User: The target is an RloB domain-containing protein from Actinomyces, possibly just one domain of it. Where does this 72-residue minibinder sit on it?

Target: MTNGRVTENDYLQQLRQRTDRSRISVKVKVIDGDPLTVIKELEGPRSDLSDYKEVWIVVDHDGRDRHDFLAACRRLSSKRTVVHGVVSVPCFEVWLNAHYAPVKNYQNQADAQAHYRELTGLSSKDAKTLPDDFPRDKVTQAAARCHLPTDGLPEPDTQGPCPSTTMPHLLRSLGLL

Starting binder: GGAVLIYIREANEATWELAAEAAGSPELERRLAAIYDMADEYPMRALKRILAESRSMEEVERRLRRYLRENR

The predicted pose of the binder on its target:
């Protein structure tokens, strides 16, 4: 069992199944470790980056500056393969919560996770899962709700203010926005 | 900690050639659907080689599963 984000993987695997497979092929993979360690693995000899047009790396801010991670994504990019970084501030629940309601002014990861529990009705024990009735058809609404009204959607490959996420750019690339 | 990676590429043209060969056979269409699911997990170069070298859908399935085991 990985120490990765089970909820993110579940969500993204479901998105993969909804993509137009006549147009694109999508692989979803979880890599444990901090974001720069993940970058180092992608630089290794077993990497298959050059087989893909785009690679998106989804991470939480989790109270840690991710500018070095985003710079590393830019350095990995080539004419053949563009590498994007997606930072959710403070965490992925910003994106999930936006499917239910406009995000609040979270101060930290615990605030976003508490709001997730409130919106989903999940217990603390179960709140690391995606509910069966998750409103996955609300992607357009979520894109408008995943930041404070005064902030707007951050540019791709940037770390925005808290709360924010650049997940909408990934959804757009998948043809799901 | 951790990251979730999403790898995106254009749909594999060789997979469409195999689909054309399977047209009209429900058995082959079901097997092709399984191949599409596995192709999302494989690198393009390996997939193209397996499709080009294989002479049946059974061989394609066998080689794709073998590749996945050896390259996890």
């Amino acid at each position: 069992m990985t120490n990765g984000r089970v909820t993110e993987n579940d969500y993204l695997q479901q998105l993969r199944q909804r993509t137009d497979r006549s147009r694109i092929s999508v692989k979803v993979k979880v890599i444990d470790g901090d974001p720069l360690t993940v970058i180092k693995e992608l630089e290794g000899p077993r990497s298959d980056l050059s087989d893909y047009k785009e690679v998106w790396i989804v991470v939480d801010h989790d109270g840690r500056d991710r500018h070095d991670f985003l710079a590393a994504c830019r350095r990995l990019s080539s004419k053949r393969t563009v590498v994007h970084g997606v930072v959710s501030v403070p965490c992925f629940e910003v994106w999930l919560n936006a499917h239910y309601a406009p995000v609040k002014n979270y101060q930290n990861q615990a605030d976003a996770q508490a709001h997730y529990r409130e919106l989903t009705g999940l217990s603390s024990k179960d709140a690391k899962t995606l509910p069966d009735d998750f409103p996955r058809d609300k992607v357009t609404q979520a894109a408008a709700r995943c930041h404070l009204p005064t902030d707007g959607l951050p540019e791709p490959d940037t770390q925005g203010p808290c709360p924010s996420t650049t997940m909408p750019h990934l959804l757009r690339s998948l043809g799901l926005l | 900690g951790g990251a979730v990676l999403i790898y995106i590429r254009e749909a594999n043209e060789a997979t469409w050639e195999l689909a054309a060969e399977a047209a009209g056979s429900p058995e082959l269409e079901r097997r092709l659907a399984a191949i599409y699911d596995m192709a999302d997990e494989y690198p393009m170069r390996a997939l193209k080689r397996i499709l080009a070298e294989s002479r049946s859908m059974e061989e394609v399935e066998r080689r794709l599963r073998r590749y996945l085991r050896e390259n996890r």

Advisor: The binder's first strand slots between two target strands, making backbone hydrogen bonds along target Ser25 to Ile31 on one side and Lys53 to Val58 on the other. Its helices meet charged target residues nearby. All structures and binding outcomes here are computed predictions, not measurements.

User: Binder Trp16, in the first helix, rests on target Ser22, and binder Met44, in the third, on target Asp51. Does Trp16 to Glu with Met44 to Ser gain or lose affinity?

Advisor: It gains predicted affinity and becomes the running best, so both mutations carry forward. Neither new residue holds a steady target contact in this mutant. Polar side chains may suit these polar surroundings better, but their separate effects are unknown.

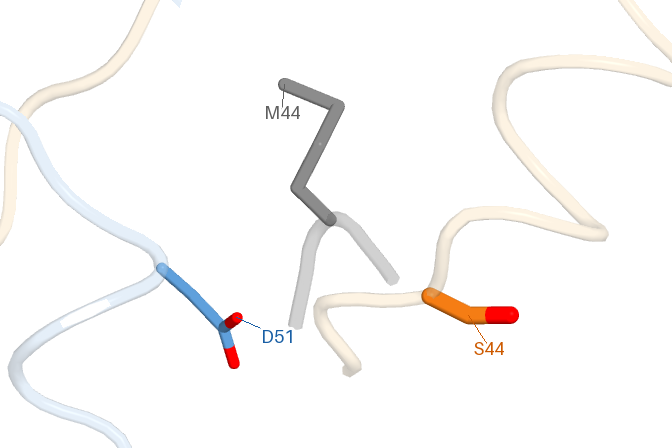
Met44 to Ser is shown beside target Asp51, with the old side chain gray, the new one orange and the target blue. These views use one predicted model apiece and draw its polar contacts as dashes; a bond that most other predictions lack is treated as absent in the text.

User: In the strand, binder Leu5 touches target Ile31, Leu42 and Ile57, while binder Tyr7 lies against target Lys27, Lys29, Tyr52 and Val55. Agree or disagree: Leu5 to Asp with Tyr7 to His makes a better binder.

Advisor: Disagree; it is predicted to bind worse. Backbone pairing persists, but Asp5 loses target Leu42, and His7 stops packing against target Lys27. A charge among hydrophobic side chains is probably costly, though the smaller ring may also matter.

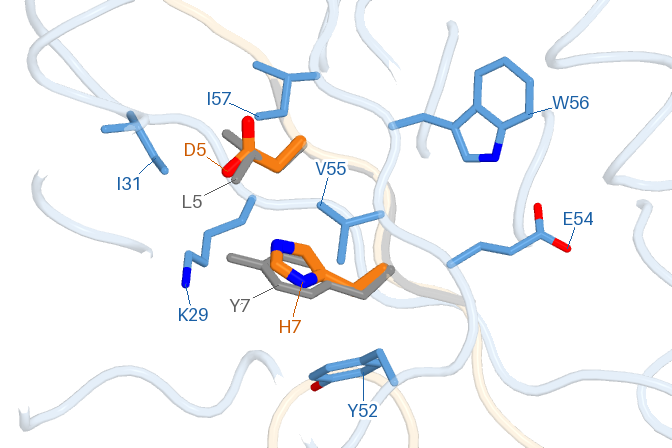
Leu5 to Asp and Tyr7 to His appear with target Lys29, Ile31, Tyr52, Val55 and Ile57.

User: Binder Val4 contacts target Leu12 and Val30, and binder Ile8, further along the strand, meets target Ile24, Glu54 and Leu174. Is Val4 to Trp with Ile8 to Tyr neutral?

Advisor: No, it is predicted to be very detrimental. No reliable bound arrangement emerges. The large rings plausibly crowd the slot, and either could be responsible.

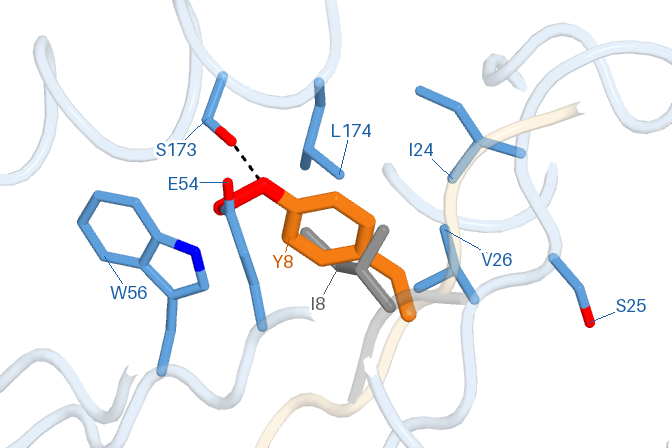
Ile8 to Tyr is shown among target Ile24, Glu54, Trp56 and Leu174.

User: Binder Tyr7 has those same four target neighbors, and binder Pro43, in a loop, grazes target Tyr52. Does binding survive Tyr7 to Glu with Pro43 to Asp intact?

Advisor: No, modelled binding weakens. Glu7 forms a salt bridge with target Lys29 and a hydrogen bond with target Tyr52, but sits near the negative target Asp48. Asp43 only brushes target Lys27, and binder Asp40 loses its salt bridges to target Arg16 and Arg21. Repulsion and lost bridges may outweigh the new bonds.

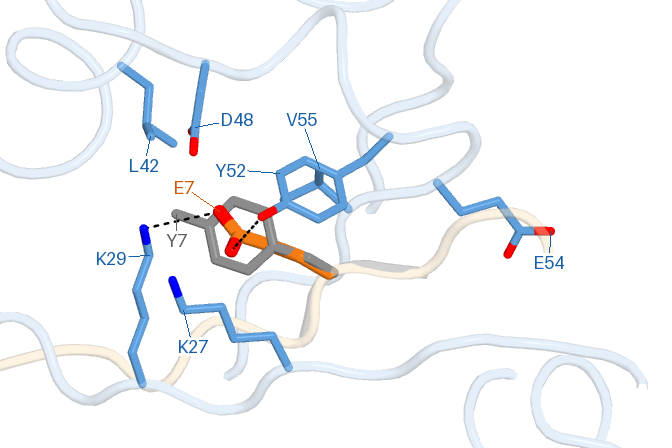
Tyr7 to Glu appears with target Lys27, Lys29, Asp48 and Tyr52.

User: Binder Arg9, in the strand, pairs its backbone with target Ser25 and leans on target Tyr52. Any binding penalty from Arg9 to Tyr?

Advisor: Yes, a large predicted penalty, and the binder's placement becomes uncertain. A flexible, positive side chain probably suits the area near target Asp51 better than a rigid ring.

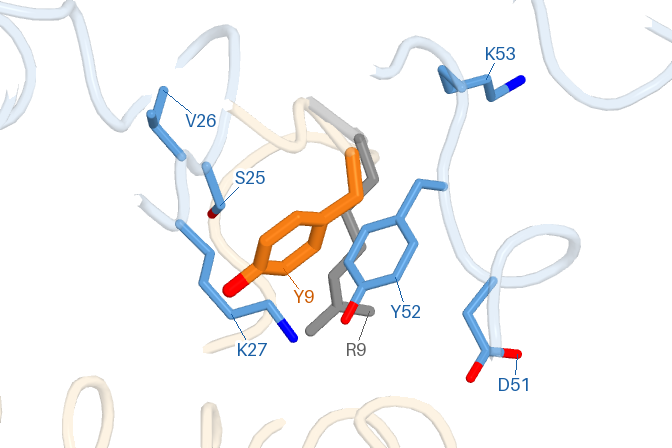
Arg9 to Tyr is shown near target Ser25, Asp51 and Tyr52.

User: Back at binder Pro43, with its light touch on target Tyr52, explain whether Pro43 to Leu gains or loses affinity.

Advisor: It loses predicted affinity, and the complex is too uncertain to read contacts from. So slight an original contact explains little; proline's rigidity may help shape the loop.

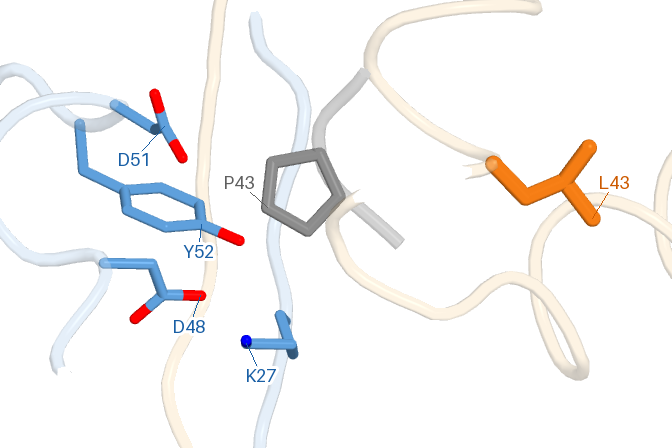
Pro43 to Leu, overlaid on the earlier design's pose, appears with target Lys27, Asp48, Asp51 and Tyr52.

User: Binder Asp40, in the second helix, forms salt bridges with target Arg16 and Arg21 and a hydrogen bond with target Ser25. Suppose I claim Asp40 to Asn beats the running best. Do you agree?

Advisor: No, it is expected to bind worse. Asn40 keeps the Ser25 bond, adds one to the backbone of target Val26 and touches target Lys27, but both salt bridges disappear. Since the two side chains are similar in size, the missing charge is the likely cause.

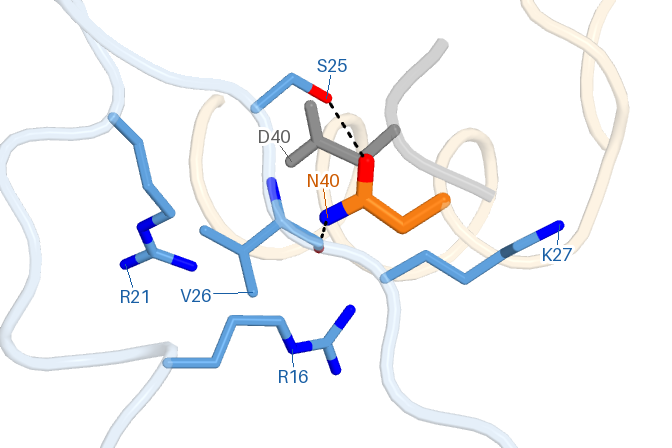
Asp40 to Asn is shown with target Arg16, Arg21, Ser25, Val26 and Lys27.

User: Mid-strand, binder Ile6 nestles against target Leu12 and Leu170 and pairs its backbone with target Trp56. Is Ile6 to Leu a neutral change?

Advisor: No, the prediction is detrimental, with no dependable binding geometry. Isoleucine branches closer to the backbone and favors strands more than leucine does, so shape may matter here even at equal size.

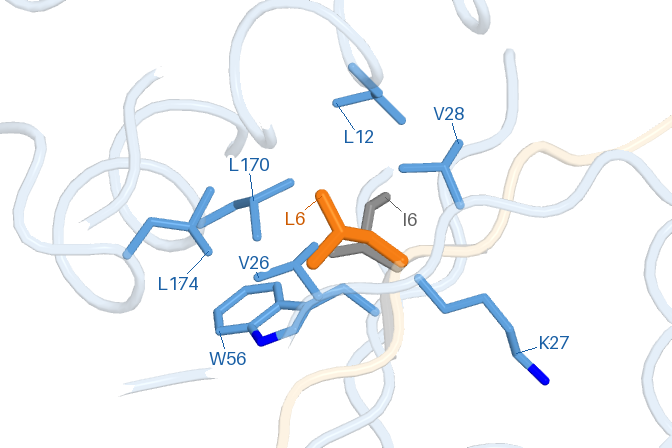
Ile6 to Leu appears among target Leu12, Val28, Trp56 and Leu170.

User: Binder Thr15 and Glu17, in the first helix, have no lasting target contacts. Does binding hold up under Thr15 to Met with Glu17 to Pro?

Advisor: Yes, and predicted binding improves greatly, so both join the running best. Neither new residue steadily touches the target. Elsewhere, binder Arg9 gains a salt bridge to target Asp51, binder Asp37 hydrogen-bonds to target Gln17, and binder Asp40 meets target Val26. The pair may act indirectly, by adjusting how the binder sits.

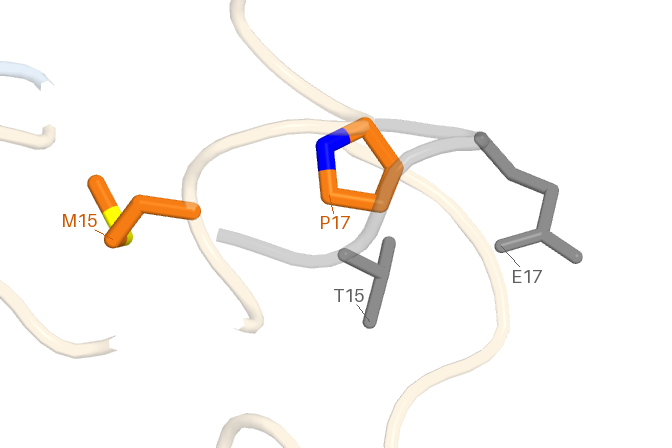
Thr15 to Met and Glu17 to Pro are shown with the old binder overlaid on the new pose and no target residue close enough to draw.

User: At the binder's tip, the Gly1 backbone bonds to target Arg5. Binder Ala3 pairs with target Ile31 and touches target Val38. Any penalty from Gly1 to Trp with Ala3 to Phe?

Advisor: None predicted, and no bonus either, so the running best stands. Phe3 spreads over target Ile31, Pro35, Val38, Ile57 and Val59, among others. Trp1 takes over the backbone bond to target Gly33 from binder Gly2, and binder Leu5 loses target Val38. Gains and losses may cancel.

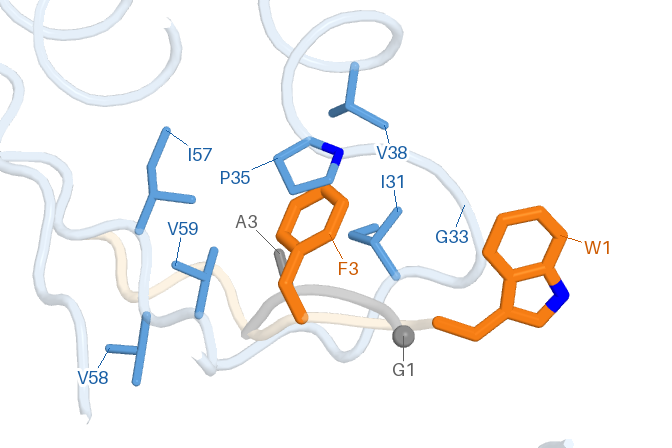
Gly1 to Trp and Ala3 to Phe appear with target Ile31, Gly33, Pro35, Val38 and Val59.

User: Just past the strand, binder Ala11 sits against target Ser22, Arg23 and Ile24, with a backbone bond to Arg23. Does Ala11 to Leu gain or lose affinity?

Advisor: It loses a great deal of predicted affinity. Leu11 keeps the same partners, while binder Glu10 stops packing against target Lys53. Those contacts hardly explain so large a drop; perhaps the loop has little room for bulk.

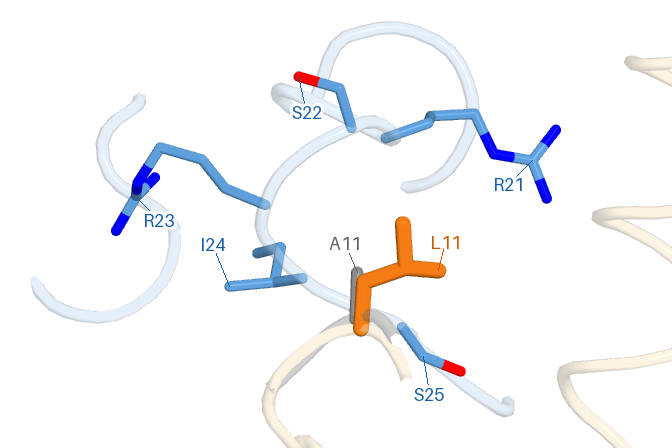
Ala11 to Leu is shown beside target Ser22, Arg23 and Ile24.

User: Binder Tyr36, in the second helix, rests on target Arg21. Agree or disagree: Tyr36 to Phe improves on the running best.

Advisor: Disagree; computed binding is about equal, and Tyr36 stays. Phe36 keeps that contact and adds target Ser22, suggesting the hydroxyl is dispensable.

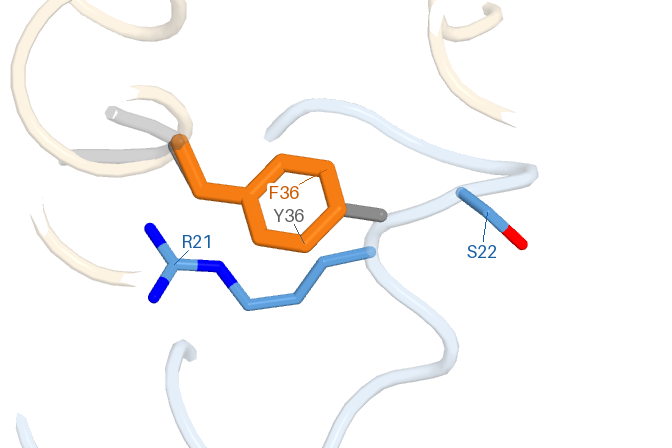
Tyr36 to Phe appears with target Arg21 and Ser22.

User: Binder Arg9 now bridges to target Asp51, and binder Tyr36 still touches target Arg21. Is Arg9 to Lys with Tyr36 to Phe neutral?

Advisor: No, it is strongly detrimental in the prediction. Lys9 keeps target Ser25 and Tyr52 but misses the salt bridge. Binder Glu10 also loses its bridge to target Lys53, and binder Ser44 its backbone bond to target Asp51. Phe36 behaves as before and is neutral alone, which implicates lysine. Arginine's reach and broad hydrogen-bonding tip probably matter beyond its charge.

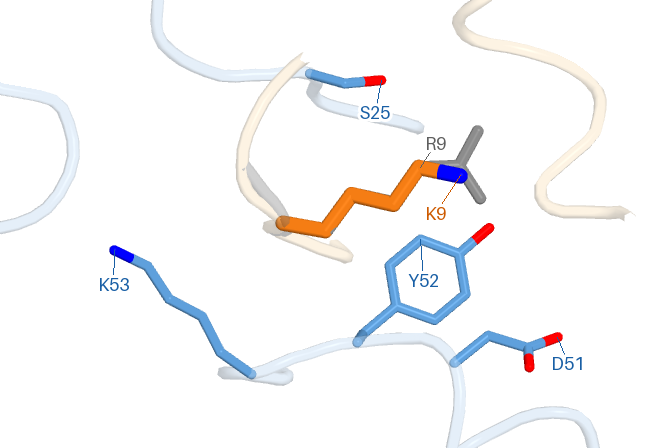
Arg9 to Lys is shown with target Ser25, Asp51, Tyr52 and Lys53.

User: Binder Tyr42, in the loop before the third helix, only skims target Asp51. Does binding survive Tyr42 to Ala?

Advisor: Yes, and it is predicted to improve, making this mutant the running best. Ala42 has the same faint contact, so the interface offers no clear explanation. Removing the ring may let the loop settle more easily.

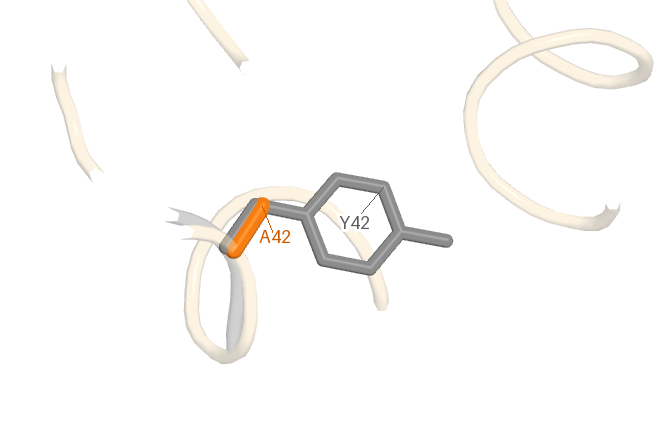
Tyr42 to Ala is shown with no target residue near enough to draw.

User: Binder Leu5 now touches target Ile31, Val38, Leu42 and Ile57, and binder Ile8 touches target Leu174. Any penalty from Leu5 to Gln with Ile8 to Val?

Advisor: None, and no bonus: predicted binding is about the same, and neither mutation is kept. Both residues retain their backbone pairing. Gln5 keeps target Ile31 and Val38 but loses the other two, Val8 still reaches target Leu174, and binder Ile6 loses target Leu170. Position 5 apparently tolerates an uncharged polar residue, at least in this pair.

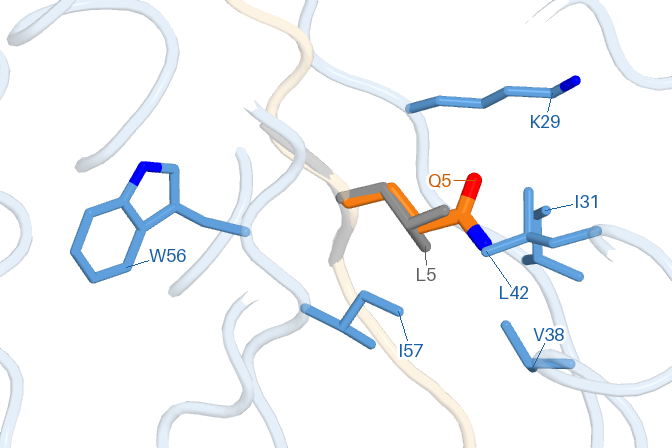
Leu5 to Gln appears among target Ile31, Val38, Leu42 and Ile57.

User: Which design is best overall?

Advisor: The one combining Thr15 to Met, Trp16 to Glu, Glu17 to Pro, Tyr42 to Ala and Met44 to Ser. It has a confidently modelled interface and is predicted to bind far better than the start.

Final binder: GGAVLIYIREANEAMEPLAAEAAGSPELERRLAAIYDMADEAPSRALKRILAESRSMEEVERRLRRYLRENR

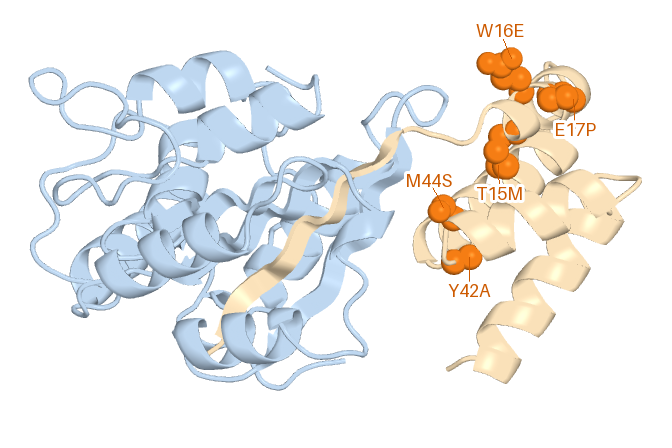
The whole final complex shows the target in pale blue and the binder in pale orange, with side chains that differ from the start as orange spheres.

User: What does this target want from a binder?

Advisor: The predictions favor a strand, binder residues 2 to 9, paired with the target on both edges. They favor compact, branched hydrophobic residues at 4, 6 and 8, particularly Ile6, along with Tyr7 and a small Ala11 just beyond. Binder Arg9 suits target Asp51, and negative binder Asp40 suits target Arg16 and Arg21. Either tyrosine or phenylalanine serves at binder position 36.

Outside that core, they favor binder Ala42 and Pro43, plus Met15 with Pro17 and Glu16 with Ser44, each judged only as a pair. They disfavor leucine at 6, 11 or 43, lysine or tyrosine at 9, and asparagine at 40. Combinations to avoid are large rings at 4 and 8, Asp5 with His7, and Glu7 with Asp43.